# A nanobody on a charged helical surface of a cation transport ATPase

## The surface under the nanobody

The nanobody covers a mostly helical patch of the target that mixes basic and acidic side chains with a strip of small residues. Charge therefore matters over much of this surface, while the small residues leave places where the fit is close. The target is a cation transport ATPase from Halobacteroides halobius, and the sequence used may be only one domain of it.

Target sequence: MINSCLGGVKLETANFKVKGITSPQAKSSIESALNKLEGVSQAKFNLKQERQGQVNVKFDKQKTKLKDLKTEVRATGYEVS

Starting nanobody: QVQLVETGGGSVQAGDSLTLSCAASERIDSLEFVGWYRQVPGKEREPVAALIPSRDRANYADSVEGRFTISRDNAKNTMYLRMSSLKPEDTAVYYCAAFEAIPGGRLKSYWGQGTQVTVSS

Predicted structure:
């Protein structure tokens, strides 16, 4: 029983690209999907080019993994690298 | 290799309901996620609904939220799209898709051949 590593929850930041943007509502869809995940404290999507954007997520790695963030975005219908 | 077969498409009137089925050759729980997509003539294929089995979470396009429901029957390896309050704008070819995790953190996609849904005024 080692609880010393829990002296405070440390949020991590993930950054990843999203491609195949086909809807003007991509920002709201992606941010809403990510913000509903347990452990996500903040999710932002910024359009960078015509069909591409960047996701920045602050999250608790004990509740959600990078893989889960990417799967959630892919499930909204876009490509993630 | 995942095989997907859609059924249930057809012609209906505005306001009607219709349920699409997608039989998969793999267990739904073994897939990273599954979903429904549609293509309107002259437009790109767009997402409609997706289900992430490991979290039992569904996502919907804004245009169908509140009207469409994705669901599954694990015993039958089948997913469904229940479409209610159909509008002429929902006219499209509907595809089911499955996404399988493969080594390297990547996904392999599998697609059905599509089923036509036509909604008349």
């Amino acid at each position: 029983m080692i609880n010393s590593c829990l002296g405070g929850v440390k949020l991590e930041t993930a950054n990843f690209k999203v491609k195949g943007i086909t809807s003007p509502q991509a920002k709201s869809s992606i941010e809403s999907a990510l913000n509903k995940l347990e452990g996500v404290s903040q999710a932002k999507f910024n359009l960078k080019q015509e069909r591409q954007g960047q996701v920045n997520v602050k999250f608790d790695k004990q509740k959600t993994k990078l893989k889960d963030l990417k799967t959630e975005v892919r499930a909204t219908g876009y490509e993630v690298s | 290799q995942v095989q997907l077969v859609e059924t249930g498409g057809g012609s209906v009137q505005a306001g009607d309901s219709l349920t699409l089925s997608c039989a998969a050759s793999e267990r739904i729980d073994s897939l990273e996620f599954v979903g429904w997509y549609r293509q309107v003539p002259g437009k790109e294929r767009e997402p409609v609904a997706a289900l992430i089995p490991s979290r039992d979470r569904a996502n919907y396009a804004d245009s169908v939220e509140g009207r469409f429901t994705i669901s599954r029957d694990n015993a039958k390896n089948t997913m469904y799209l229940r479409m209610s309050s159909l509008k002429p704008e929902d006219t499209a070819v509907y595809y089911c898709a499955a996404f399988e995790a493969i080594p390297g953190g990547r996904l392999k996609s599998y697609w059905g051949q599509g089923t036509q849904v036509t909604v008349s005024s």

Residues are numbered sequentially along each chain, not by an antibody scheme. The structures and the outcomes alike were computed, not measured: each change in binding reflects how a structure prediction model scored that variant's interface.

In the starting model, the target's helical stretch from L66 to T76 supplied most of the contacts. In CDR1, binder E32 paired with target K67 and hydrogen-bonded to T71, while F33 lay against R74 and A75. In CDR2, A50 met A75, I52 covered T71, E72 and A75, and R55 and R57 formed salt bridges with D68 and E72 respectively. N59 hydrogen-bonded to E72. From the framework, E44 paired with R51 and P47 rested on T76 and G77. L107 in CDR3 sat against R74.

## CDR3 near R74

The first candidate carried R106→D, in CDR3. The substitution was predicted to be harmless, leaving affinity about the same, and the starting design was kept. R106 had made no steady contact with the target, and D106 came only marginally near target R74. An acid suits a basic neighbor, but so slight a contact probably offered little gain.

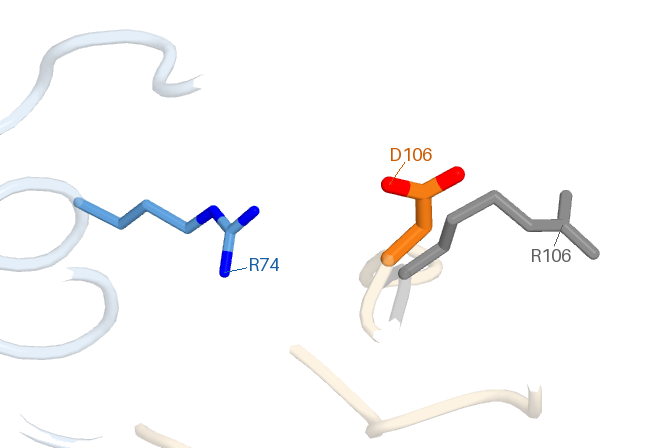
Close-up of R106→D with target residue R74; the old side chain is gray, the new one orange and the target blue. Here and below, any dashes link polar atoms that lie close in one sampled model; the text counts only contacts that most of the models share.

## CDR2 on the helix, with E32 alongside

The next candidate tested A50→L in CDR2. Predicted affinity fell sharply, and the substitution was dropped. A50 had been in contact with target A75. The variant's pose was not predicted reliably, so its new contacts cannot be read, but leucine is much larger than alanine and may have been too bulky for this spot.

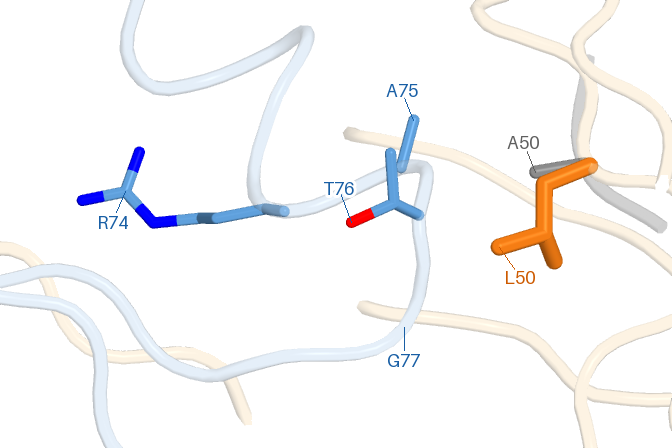
Close-up of A50→L with target residues R74, A75, T76 and G77.

I52→V, also in CDR2, was tried on the same starting design. It was inferior by the score and was not carried forward. I52 had covered target T71, E72 and A75. Valine is also hydrophobic but slightly smaller, so it may have filled the space less well; the model gave no dependable pose to confirm this.

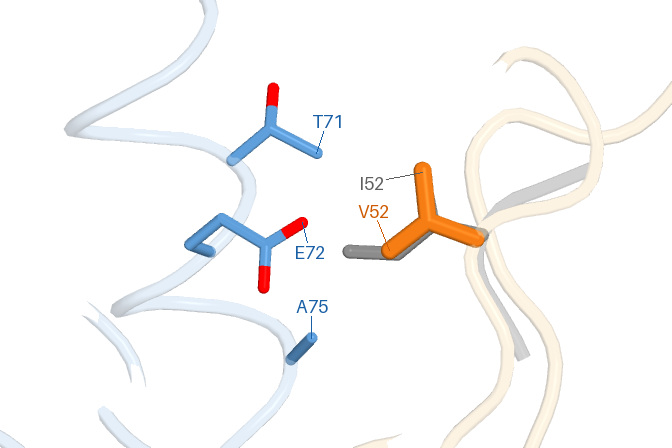
Close-up of I52→V with target residues T71, E72 and A75.

R55→I came next, again in CDR2. This substitution was computed to be strongly unfavorable, and the best design so far remained the starting one. R55 had lain against target L37 and D68 and formed a salt bridge with D68. Isoleucine carries no charge and cannot replace that salt bridge, which plausibly accounts for some of the predicted loss, although the variant's placement was uncertain.

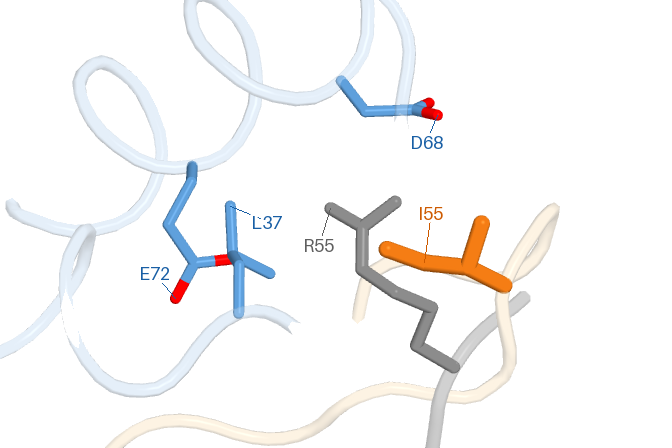
Close-up of R55→I with target residues L37, D68 and E72.

In CDR1, the candidate E32→W replaced an acid with a large aromatic residue. It was predicted to be very harmful and was set aside. E32 had paired with target K67 and hydrogen-bonded to T71. Tryptophan has no negative charge to offer the lysine, a likely part of the problem, but this variant's pose was also too uncertain to interpret.

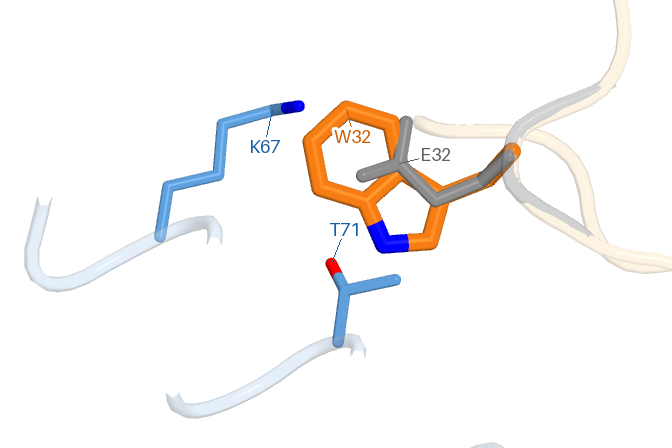
Close-up of E32→W, with the variant laid onto the earlier design's pose, and target residues K67 and T71.

## CDR3 beside R74

The following candidate carried G105→D, in CDR3. Predicted affinity rose, and D105 was carried forward in a new best design. G105 had made only slight contact with target R74. D105 formed salt bridges with K70 and R74, and its backbone hydrogen-bonded to R74. The likely reason is charge: an acid was placed between two basic residues where glycine had no side chain to use.

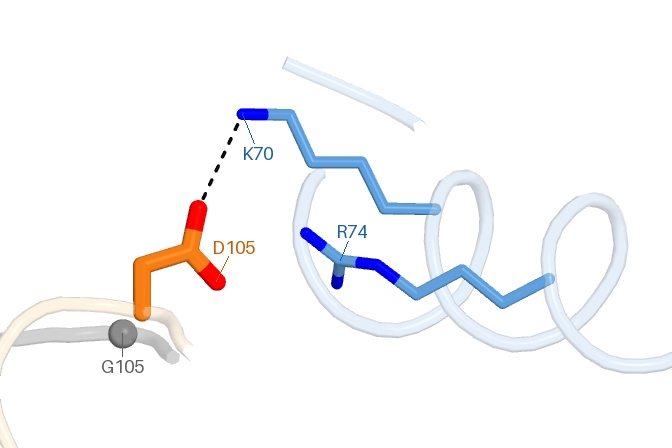
Close-up of G105→D with target residues K70 and R74.

L107→V, two positions along the same loop, was then added to that design. The substitution was computed to be favorable, and V107 joined D105 in the best design so far. V107 stayed against target R74, as L107 had. Elsewhere, binder E32 gained a salt bridge with R74 while D105 gave up its own, keeping the one with K70. This exchange of partners does not clearly explain the predicted gain.

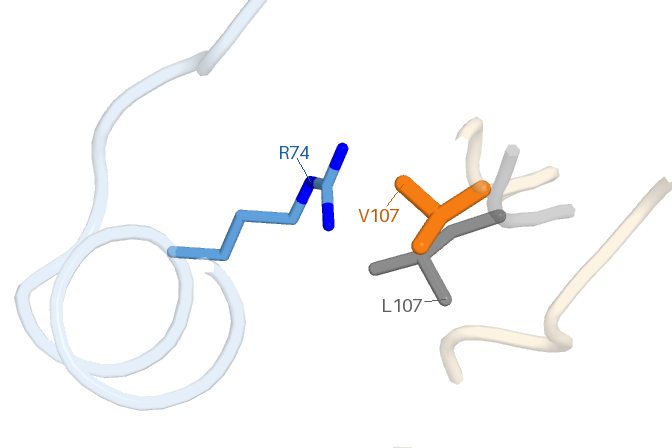
Close-up of L107→V with target residue R74.

## From CDR1 to CDR3 along the helix

Back in CDR1, the next candidate carried F33→K. It was expected to reduce affinity and was rejected. F33 had rested on target R74 and A75. In the variant the nanobody adopted a different pose, with the K33 side chain hydrogen-bonding to the backbone of N35, L37 and V40. A positive charge is a poor match for a site beside R74, which may be why the original arrangement was not kept.

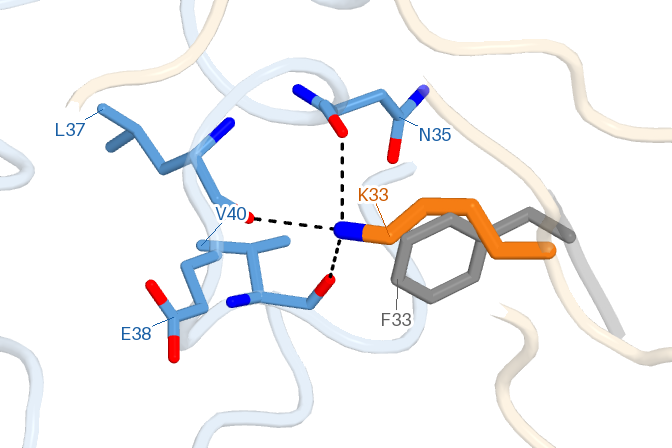
Close-up of F33→K, with the old binder laid onto the new pose, and target residues N35, L37, E38 and V40.

N59→D was tried at the far end of CDR2. Predicted affinity dropped by a wide margin, so N59 stayed. In the best design so far, N59 made only light contact with target A33, E72 and A75. The new aspartate sat close to E72, and like charges repel, a probable source of the penalty. The salt bridge between binder E32 and target R74 also disappeared.

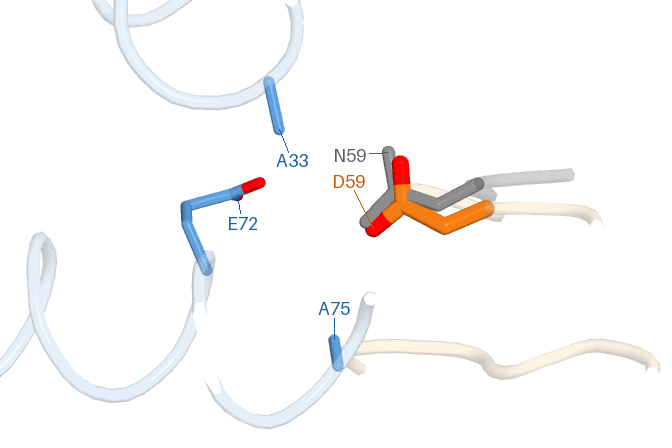
Close-up of N59→D with target residues A33, E72 and A75.

In CDR3, the candidate A101→Y introduced a large aromatic side chain. It was predicted to be harmless but no improvement, and the best design so far was unchanged. A101 had lacked a steady target contact, whereas Y101 lay against K67. At the same time, E32 lost its salt bridge with R74, so the new contact may simply have been offset.

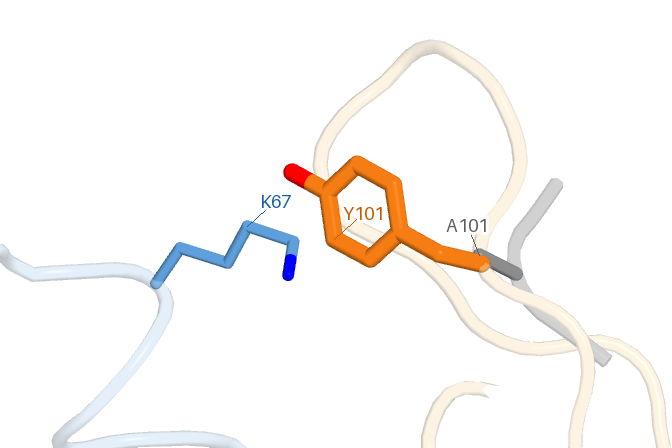
Close-up of A101→Y with target residue K67.

## R55 and the middle of CDR3

R55→Q returned to the CDR2 arginine. The substitution was predicted to be harmful, and R55 was retained. In the best design so far, R55 lay against target L37 and D68 and formed salt bridges with D68 and E72; Q55 kept only a faint contact with D68. Glutamine is polar but uncharged, so it could not restore those salt bridges. N59 gained a hydrogen bond to E72, apparently too little to compensate, and the E32 salt bridge with R74 was lost.

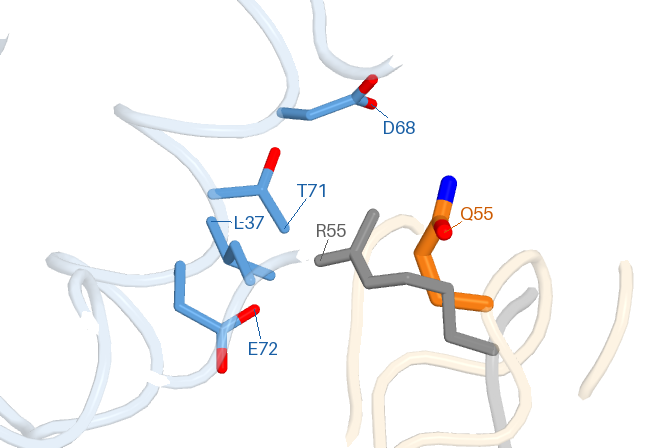
Close-up of R55→Q with target residues L37, D68, T71 and E72.

D105→V then tested a hydrophobic residue in CDR3. It was inferior by the score, and D105 was kept. The aspartate had contacted target K70 through a salt bridge and hydrogen-bonded to R74 through its backbone. V105 made no steady contact with the target. Valine's nonpolar side chain has little to offer this basic neighborhood, which is consistent with the predicted decline.

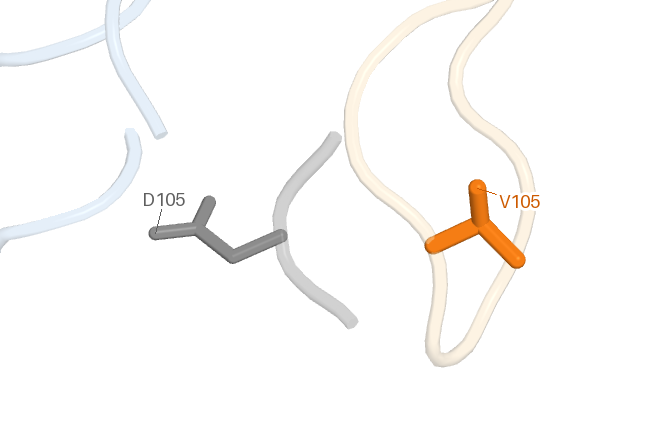
Close-up of D105→V, with the old binder laid onto the new pose; no target residue is close enough to be drawn.

D105→N removed the charge at the same position but kept a polar side chain. Predicted affinity was essentially unchanged, so the aspartate was left in place. N105 gave up the salt bridge with target K70, lay against K67 instead, and preserved the backbone hydrogen bond to R74. Polarity, together with that retained bond, may be enough here without a full negative charge.

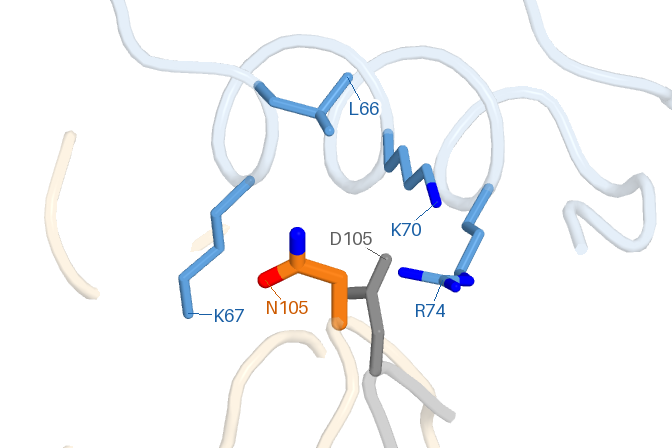
Close-up of D105→N with target residues L66, K67, K70 and R74.

## Loop edges and the helix face

The candidate L31→M changed a CDR1 residue next to E32. It was computed to be neutral, neither favorable nor unfavorable, and was not adopted. Neither L31 nor M31 made a steady contact with the target, and both side chains are hydrophobic, so a small effect is unsurprising.

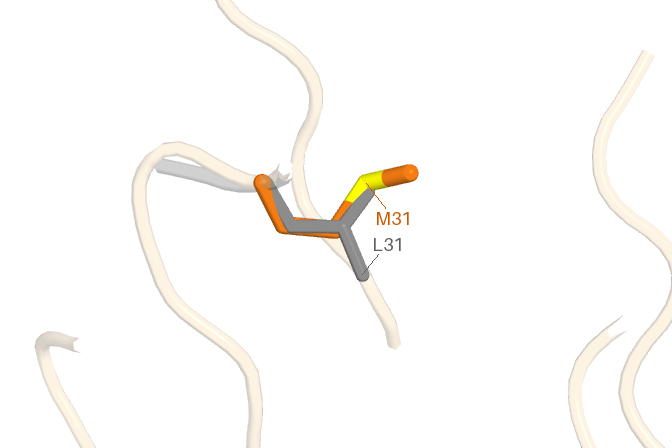
Close-up of L31→M; no target residue is close enough to be drawn.

I52→V was tried again, now alongside D105 and V107. Once more it was expected to reduce affinity, and I52 remained. This time the contacts could be read: I52 had covered target T71, E72 and A75, while V52 reached only T71. The smaller side chain probably left part of the surface uncovered. The salt bridge between E32 and R74 was also missing.

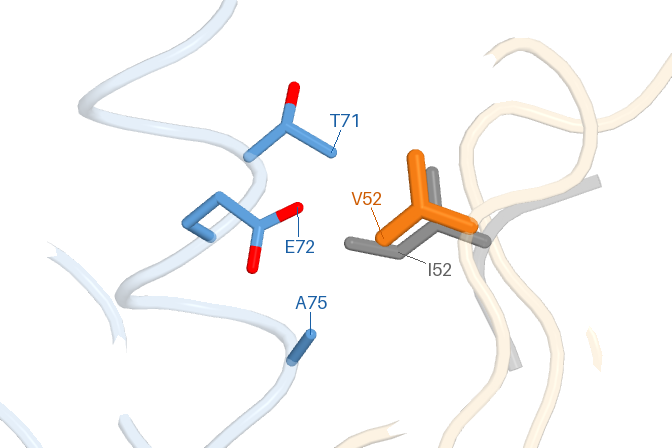
Close-up of I52→V, made on the design with D105 and V107, with target residues T71, E72 and A75.

R106→D was likewise repeated in the design carrying D105 and V107. Here it was predicted to be helpful, and D106 was carried forward in a new best design. R106 had only grazed target R74; D106 formed a salt bridge with it, replacing like charges with opposite ones. D105 gained contact with K67 but lost its salt bridge with K70, and E32 lost its salt bridge with R74. The same substitution had been neutral in the starting design, so its predicted value depended on context, though the run does not show whether D105, V107 or both made the difference.

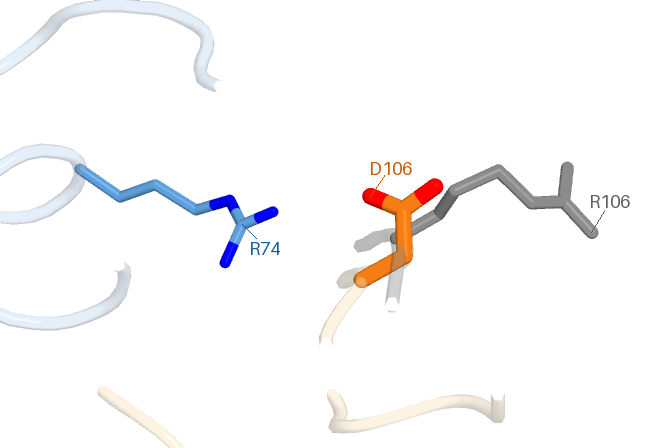
Close-up of R106→D, made on the design with D105 and V107, with target residue R74.

I52→M was then tested in the updated design. Predicted affinity fell steeply, and the isoleucine was kept. M52 still lay against target T71, E72 and A75, just as I52 had, while binder R57 lost its contact with K36. Those contacts do not account for so large a drop.

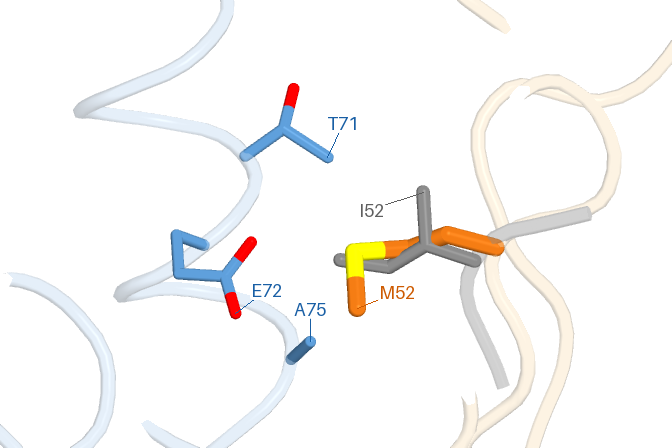
Close-up of I52→M with target residues T71, E72 and A75.

The overall best was therefore the starting nanobody with G105→D + L107→V + R106→D, computed to be far superior to the start.

Final nanobody: QVQLVETGGGSVQAGDSLTLSCAASERIDSLEFVGWYRQVPGKEREPVAALIPSRDRANYADSVEGRFTISRDNAKNTMYLRMSSLKPEDTAVYYCAAFEAIPGDDVKSYWGQGTQVTVSS

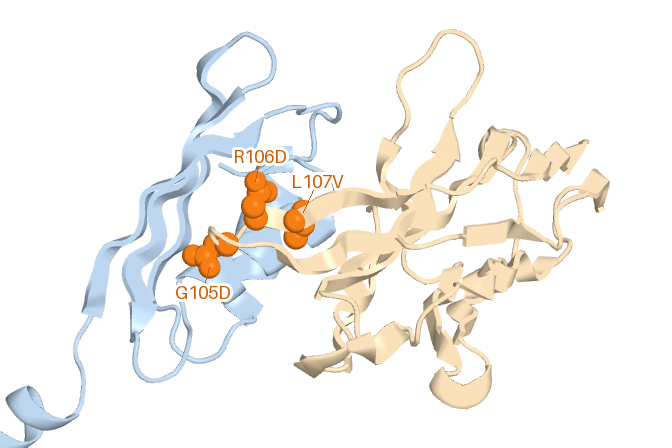
The whole final complex, with the target pale blue, the binder pale orange and the side chains that differ from the start shown as orange spheres.

## What this target wants from a binder

The predictions favor a binder that matches charge along the helical stretch and fits closely over its small residues. In CDR3, they favor a polar side chain at position 105 near K67, K70 and R74: aspartate and asparagine scored alike, while glycine and valine were inferior. Aspartate at 106 was favored opposite R74, but only once D105 and V107 were present. Valine was preferred to leucine at 107, for reasons the contacts leave unclear.

In CDR2, the predictions favor arginine at 55, facing D68 and E72; neither a hydrophobic nor a neutral polar replacement sufficed. Isoleucine was best of the residues tried at 52, with valine and methionine both inferior. Small alanine was favored over leucine at 50, against A75. Position 59 should avoid an acid near E72.

In CDR1, glutamate at 32 suits K67 and T71 better than tryptophan did, and phenylalanine at 33 is favored over lysine beside R74 and A75. Positions 31 and 101 tolerated the single changes tried, without predicted benefit. R57, E44 and P47 also contact the target in the final model, through E72, R51 and the T76–G77 edge respectively, but they were never varied, so their importance remains an inference from the modelled contacts.